# Substitutions in a nanobody against a streptococcal DUF1934 protein

The target is a DUF1934 domain-containing protein from Streptococcus. Its site consists of β-strands and adjoining loops, with many hydrophobic side chains among polar and charged ones.

Target sequence: MKIKLENTITIDNQIDVITEEYEAEWVKKGDIHYFSYSNNEKEKVVIKYKENELVMSRFSSPTSVMRFRLKNYDNAKIATPMGLQNLVTKTNHLEMDVQHKKIFLHYDLLIEPETDNILASYQLLLNWFD

Starting nanobody: QVQLVESGGGLVQPGGSLRLSCAASGIIYRTNIMGWYRQAPGKQRELVARSTSPGNTDYADSVKGRFTISRDNDKSTVYLQMNSLKPEDTAVYYCNILELSPNGLSGTESWGQGTQVTVSS

The two are predicted to dock like this:
């Protein structure tokens, strides 16, 4: 099957849209959904979705993990050659529509929680299909 | 592809001041974080201060109130004003830039070669 990721990025008043499409696998274990694909750098990416939480793991060296809980601040660990850089996500919207095979994720990226100092804002639409 | 050039290190007495500069060359993606890290002999590299492209700042507790980071986005340059220097501030200071990928899911990092700061009584 395939997964399409459409990310609308807002920085100040400028908007960019980036679309990526990958061959993917989808597995449901109980109430937990797992999506996996190889990115353009040939790294495995796993998206785990349960209730109001999404965790995206990119299996780089070291592994990069971004966590998103609806209406919460969470950690984003960005892999670099010298280790991990810690950033913060603020998740403004997270919704899974299984009928239409979509996940909506809207978040802000910050360097510290509970501030208005947004580095960038993201609207990610994930769509899977055969 | 981004090159970072540090300057301003040196030898100072306790209580003295230094101002470090780091100029970035090349094309820099607009979602970036520039900062200063330091590494003393036998220790791990640690964050000193960082500044985001919109102008947010973050400091290590050990330098709060003594060090001030600033940036000039037009010149792609970040500065570290270091006041009230202590012997424990002795380290190699490295400039760093983290550029987030356009999709925000990954990033790349570039480092300067470092500049020595020595505080001796």
């Amino acid at each position: 099957m395939k997964i399409k990721l459409e990310n609308t990025i807002t920085i100040d008043n400028q908007i960019d849209v980036i679309t990526e499409e990958y061959e993917a696998e989808w597995v449901k274990k109980g109430d937990i959904h797992y999506f996996s694909y190889s990115n353009n750098e040939k790294e495995k990416v796993v998206i785990k979705y349960k209730e109001n939480e999404l965790v995206m793991s990119r299996f780089s060296s070291p592994t990069s993990v971004m966590r998103f809980r609806l209406k919460n601040y969470d950690n984003a660990k960005i892999a670099t050659p010298m280790g991990l850089q810690n950033l913060v996500t603020k998740t403004n919207h997270l919704e899974m529509d299984v009928q239409h095979k979509k996940i909506f994720l809207h978040y802000d990226l910050l360097i510290e929680p509970e501030t208005d100092n947004i580095l960038a804002s993201y609207q990610l639409l994930l769509n899977w299909f055969d | 592809q981004v090159q970072l050039v540090e300057s301003g290190g040196g030898l100072v007495q306790p209580g003295g001041s230094l101002r470090l500069s780091c100029a970035a060359s090349g094309i820099i993606y607009r979602t970036n974080i520039m900062g200063w890290y330091r590494q003393a002999p036998g220790k791990q590299r640690e964050l000193v201060a960082r500044s985001t492209s919109p102008g947010n700042t973050d400091y290590a507790d050990s330098v709060k109130g003594r060090f001030t980071i600033s940036r000039d986005n037009d010149k792609s340059t970040v500065y570290l004003q270091m006041n009230s220097l202590k012997p424990e501030d002795t380290a190699v200071y490295y400039c760093n830039i983290l550029e987030l990928s356009p999709n925000g899911l990954s990033g790349t990092e570039s480092w300067g070669q470092g500049t020595q700061v020595t505080v001796s009584s």

All structures and binding effects here are computed, not measured. Numbering is sequential along each chain and follows no antibody scheme.

Initially, the binder's CDR1 and CDR2 loops gather around target I111 and L119, while CDR3 reaches target I18, M56, Q85 and L87. Each trial modifies the reference, the best design so far, and is compared with it. All substitutions are in the binder.

## Trial 1: N103→D and S106→A

In CDR3, N103 hydrogen-bonds to target N7 and E20, and S106 grazes target R58 and I78. Predicted affinity is essentially unchanged, and the reference stands. D103 loses both bonds, but binder L105 gains backbone hydrogen bonds with target R58 and S64, which may compensate.

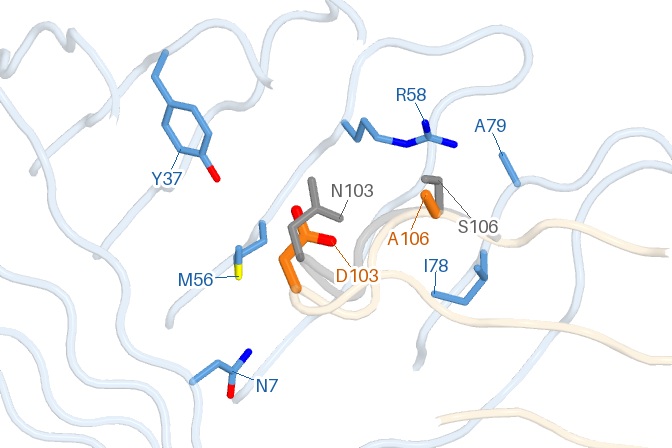
N103→D and S106→A near target N7, R58 and I78, with the old binder overlaid on the new pose, old side chains gray, new ones orange and target residues blue. Throughout, dashed lines are the polar contacts of just the one model drawn; the text counts only contacts that most of the models share.

## Trial 2: T52→L

T52 in CDR2 rests against target I111 and L119. Leucine is computed to be unfavorable and is dropped. The complex cannot be modelled reliably; the larger side chain may not fit a space threonine already fills.

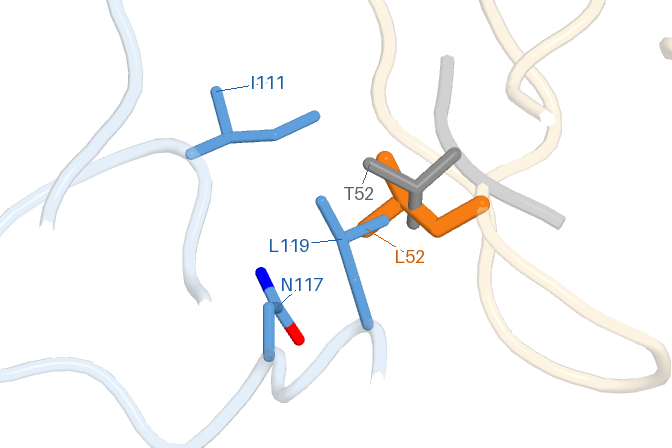
T52→L beside target I111, N117 and L119.

## Trial 3: S106→L

Binder S106 makes only marginal contact with target R58 and I78. With leucine, predicted affinity falls, so serine stays. No dependable structure emerges, but since alanine was tolerated in trial 1, bulk is a plausible cause.

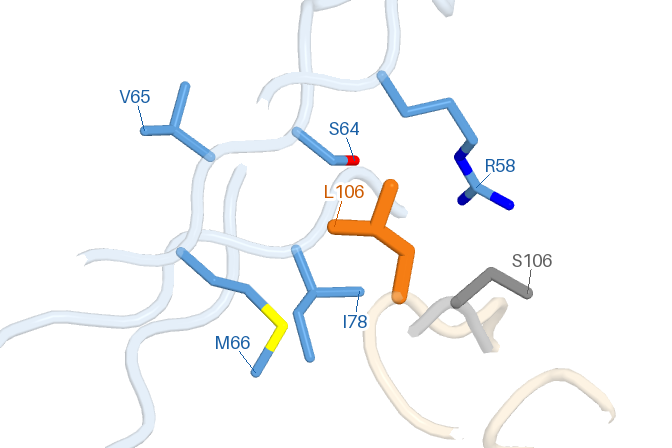
S106→L near target R58, M66 and I78.

## Trial 4: R50→Y and L105→M

R50 in CDR2 lies against target I111, and L105 in CDR3 against target M56. The pair is computed to be favorable and becomes the reference. Y50 retains the contact and adds a hydrogen bond to target N117. M105 meets target M56 and R58 and forms a backbone hydrogen bond with target S64. Flexible methionine may follow the strand surface better, although neither substitution is tested alone.

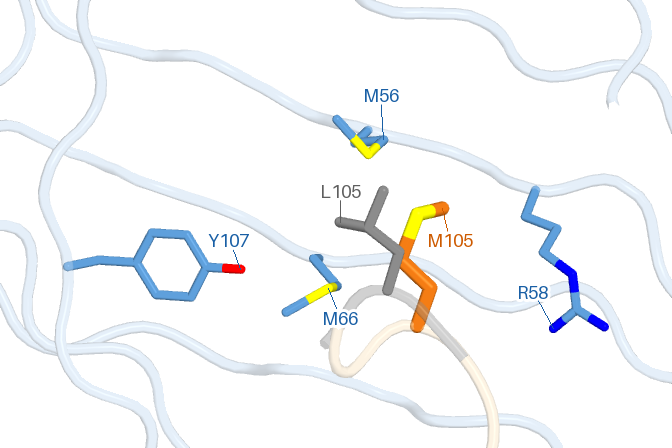
L105→M among target M56, R58, M66 and Y107.

## Trial 5: G104→L

G104 in CDR3 sits just within reach of target M66, I78 and Y122. Leucine is computed to be about neutral and is not retained. It contacts target M66, Y107 and Y122, but the cost of accommodating it may offset the added hydrophobic burial.

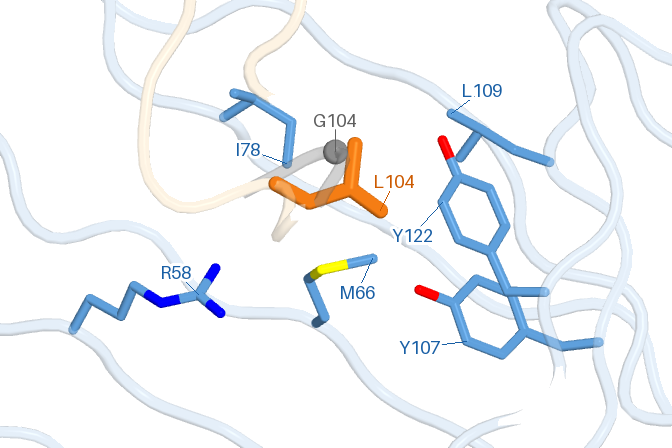
G104→L with target M66, Y107 and Y122.

## Trial 6: N32→D and Y50→Q

N32 in CDR1 brushes target L119, while binder Y50 engages target I111 and N117. Predicted affinity falls, and the reference holds. No reliable placement is found. Either a new charge near hydrophobic surface or the loss of the aromatic ring could be responsible.

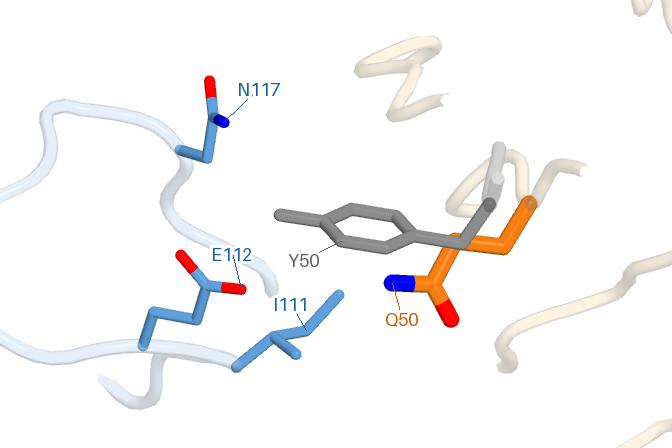
Y50→Q near target I111, E112 and N117.

## Trial 7: T57→P

T57 in CDR2 lightly touches target N117. The substitution is computed to be unfavorable and is discarded. The binding geometry is uncertain, but proline restricts the backbone and removes an amide hydrogen, which could distort CDR2.

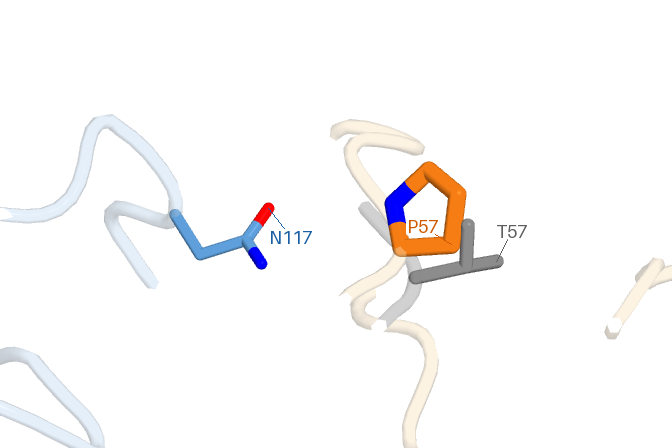
T57→P beside target N117.

## Trial 8: G104→A and T108→N

Both CDR3 residues make faint contacts, G104 with target M66, I78 and Y122, and T108 with target T80 and P81. Predicted affinity rises sharply, and both substitutions enter the reference.

A104 nestles against target M66 and Y122, while N108 remains peripheral. Binder L100 also gains contact with target I78, and binder P54 with target I11. A methyl group may fill a small hollow and steady the loop without leucine's bulk, though a contribution from N108 cannot be excluded.

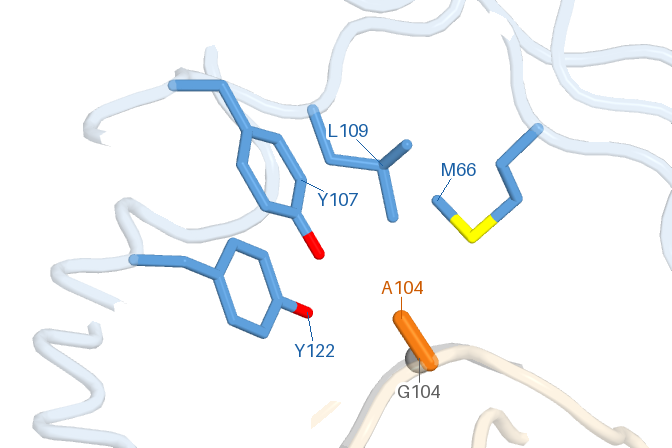
G104→A with target M66, Y107, L109 and Y122.

## Trial 9: S53→N and L98→N

S53 in CDR2 skims target I11 and L119, and L98 in CDR3 leans on target Q85. The pair is computed to be strongly unfavorable and is rejected. Without a trustworthy structure, lost nonpolar packing at binder position 98 and crowding at 53 both remain possible.

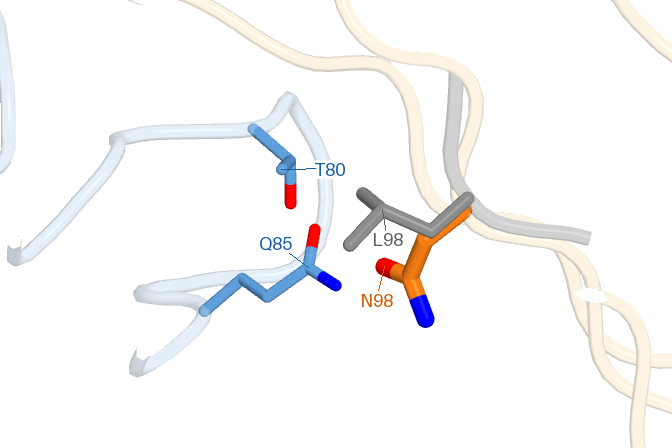
L98→N near target T80 and Q85.

## Trial 10: Y50→K

Binder Y50 contacts target I111 and hydrogen-bonds to target N117. Lysine leaves predicted affinity about level, and tyrosine stays. K50 keeps the packing but lacks the bond, suggesting that this bond is dispensable.

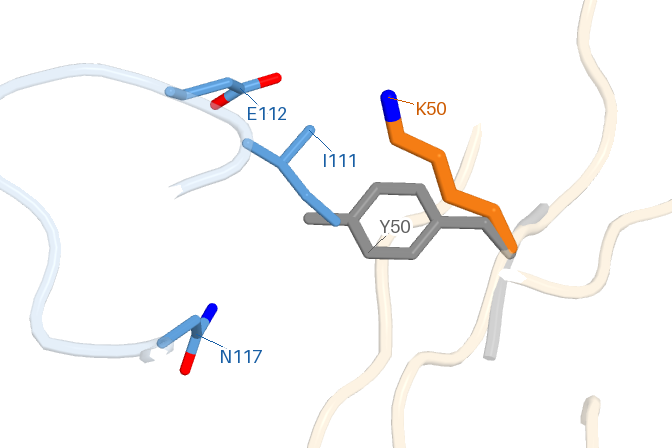
Y50→K beside target I111, E112 and N117.

## Trial 11: R30→K and A104→V

R30 in CDR1 touches target I11, hydrogen-bonds to target Q14 and forms a salt bridge with target D16. Binder A104 adjoins target M66 and Y122. Predicted affinity falls, and neither substitution is kept.

K30 preserves only the salt bridge. V104 additionally reaches target L109, but binder L100 loses target I78. The missing arginine contacts or valine's branched bulk could explain the decline.

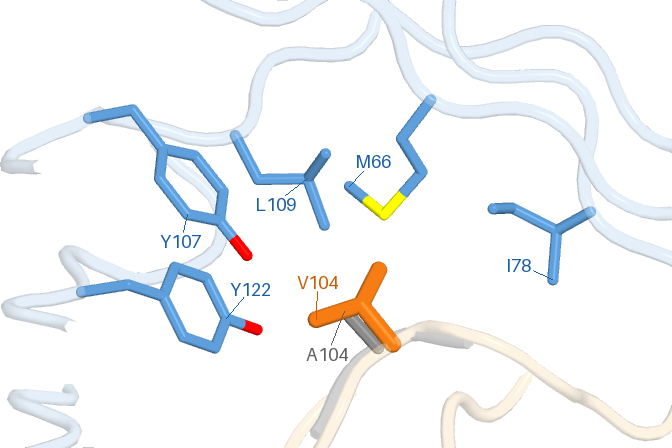
A104→V among target M66, I78, L109 and Y122.

## Trial 12: N56→S and A104→Q

N56 in CDR2 contacts target N117 and hydrogen-bonds to the backbone of target I118; binder A104 meets target M66 and Y122. This combination is computed to be unfavorable and is set aside. The shorter S56 loses the bond, and Q104 trades its hydrophobic contacts for a hydrogen bond to target E20. Binder P102 takes over those contacts, apparently without making up the losses.

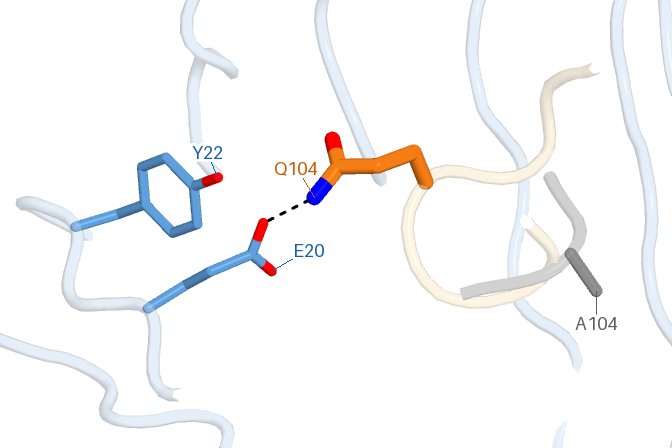
A104→Q near target E20 and Y22, with the old binder overlaid on the new pose.

## Trial 13: T31→Y and E109→D

T31 in CDR1 touches target L119. E109 in CDR3 lies along target T80 and M82 and hydrogen-bonds to target Q85. Predicted affinity falls steeply, leaving the reference unchanged. No credible complex results; tyrosine may be too large, or aspartate too short to preserve the bond.

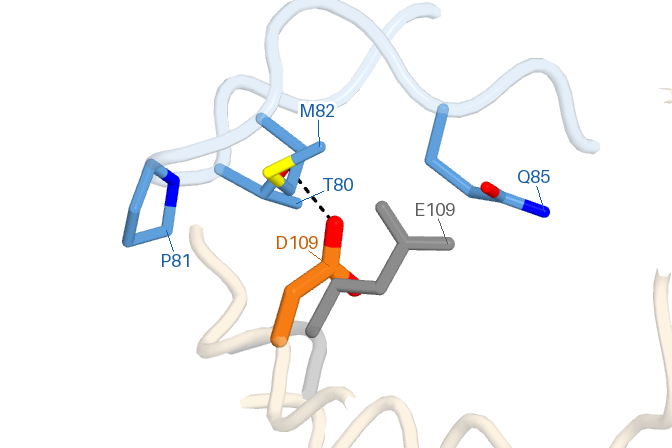
E109→D with target T80, M82 and Q85.

## Trial 14: L100→M and A104→R

In CDR3, L100 contacts target I78 and L87, and A104 contacts target M66 and Y122. The pair is computed to be unfavorable and is not adopted. M100 keeps only target L87, while R104 instead forms a salt bridge with target E20. Contacts from CDR1 to target I11 and L119 are also lost. As in trial 12, a polar link seems not to repay the accompanying losses.

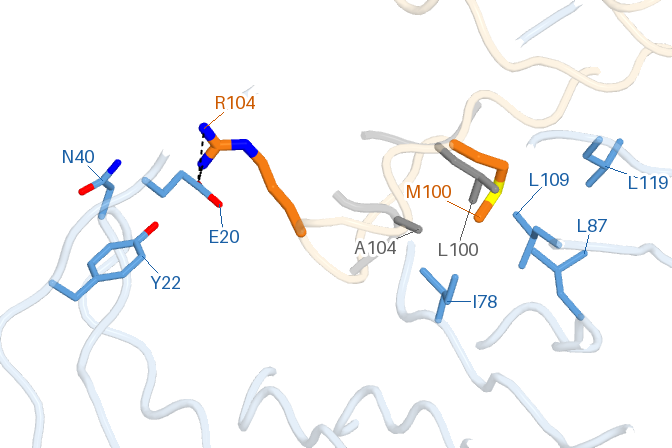
L100→M and A104→R with target E20, I78 and L87.

## Trial 15: P54→A

P54 in CDR2 presses against target I11, D12 and L119. Predicted affinity rises, and the alanine variant becomes the reference. A54 only grazes these residues, binder D58 gains a hydrogen bond to target N117, and binder L100 loses target I78. The contacts do not clearly explain the gain; removing proline's constraint may let CDR2 settle better.

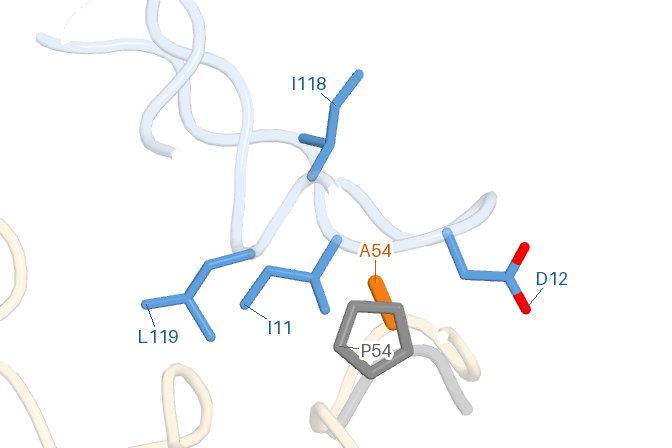
P54→A near target I11, D12, I118 and L119.

## Trial 16: R30→I and L100→N

Binder R30 bonds with target Q14 and D16, and binder L100 sits against target L87 and L119. Computed to be strongly unfavorable, the pair is dropped. The interface cannot be modelled with confidence, but removing a salt bridge and placing an amide against leucines could both be costly.

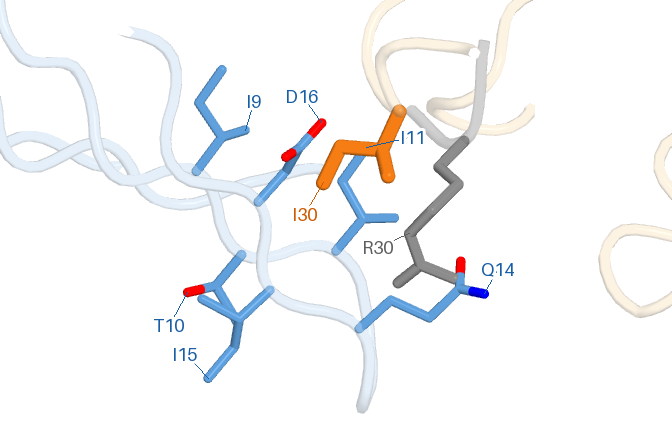
R30→I beside target I11, Q14 and D16.

## Trial 17: L98→Y and S106→G

Binder L98 contacts target Q85, while binder S106 skirts target R58, I78 and A79. Predicted affinity falls markedly, and the reference stands. Y98 touches target T80 and Q85, but binder E109 loses its hydrogen bond to the latter. The ring may displace that bond, or glycine may loosen CDR3.

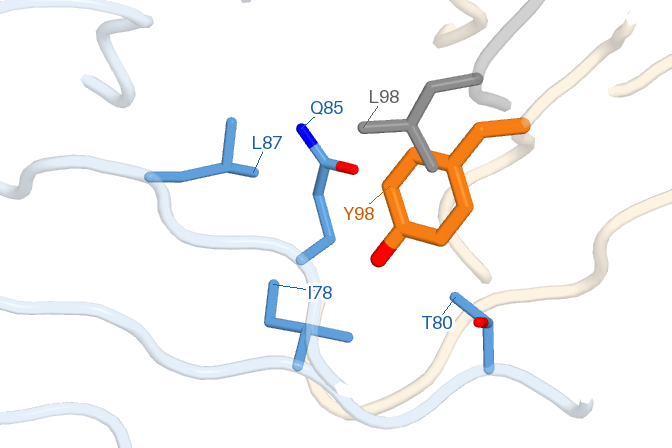
L98→Y among target I78, T80, Q85 and L87.

## Trial 18: A54→L and S106→D

Binder A54 lightly touches target I11, D12, I118 and L119, as binder S106 does target R58, I78 and A79. The pair is computed to be highly unfavorable and is not kept. L54 contacts its neighbors more closely and D106 meets target R58, yet binder D58 loses its bond to target N117. Leucine may shift CDR2, or aspartate may be costly to bury.

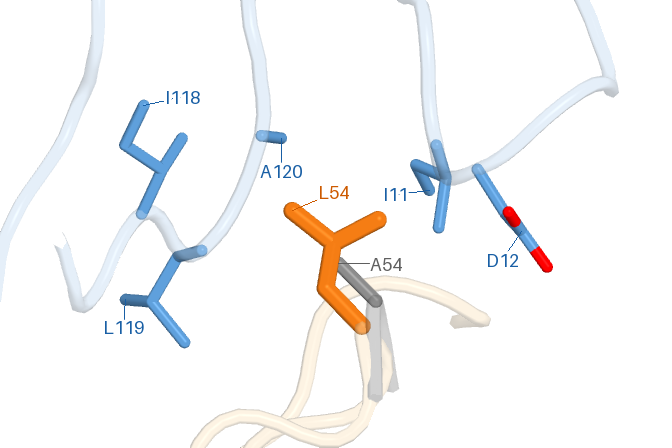
A54→L with target I11, D12, I118 and L119.

## The resulting design

The best design, from trial 15, carries R50→Y, P54→A, G104→A, L105→M and T108→N. Its predicted affinity is far above that of the starting nanobody, and its interface is modelled with confidence.

Final sequence: QVQLVESGGGLVQPGGSLRLSCAASGIIYRTNIMGWYRQAPGKQRELVAYSTSAGNTDYADSVKGRFTISRDNDKSTVYLQMNSLKPEDTAVYYCNILELSPNAMSGNESWGQGTQVTVSS

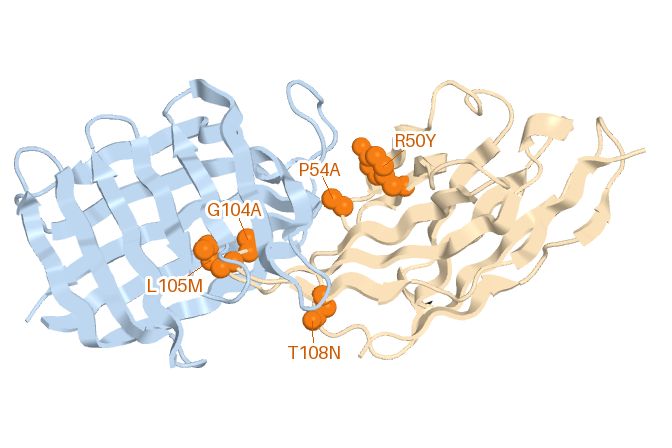
The final complex, with the target pale blue, the binder pale orange and side chains that differ from the start as orange spheres.

## What the target wants from a binder

The predictions favor modestly sized side chains against the target's hydrophobic surface. In CDR3, these are L100 on target L87 and L119, A104 on target M66 and Y122, and flexible M105 across target M56, R58 and M66. Binder T31, I33 and T52 cover the patch around target I111 and L119, joined by tyrosine or lysine at 50. Alanine is preferred to proline at binder position 54.

The favored designs also keep polar anchors: binder R30 to target Q14 and D16, binder N56 to the target I118 backbone, and binder E109 to target Q85, which binder L98 also contacts.

Single substitutions argue against leucine at binder positions 52 and 106 and proline at 57. Paired ones argue, less certainly, against long polar residues at 104 and against replacing the leucines at 98 and 100. Additional contacts alone do not reliably raise predicted affinity.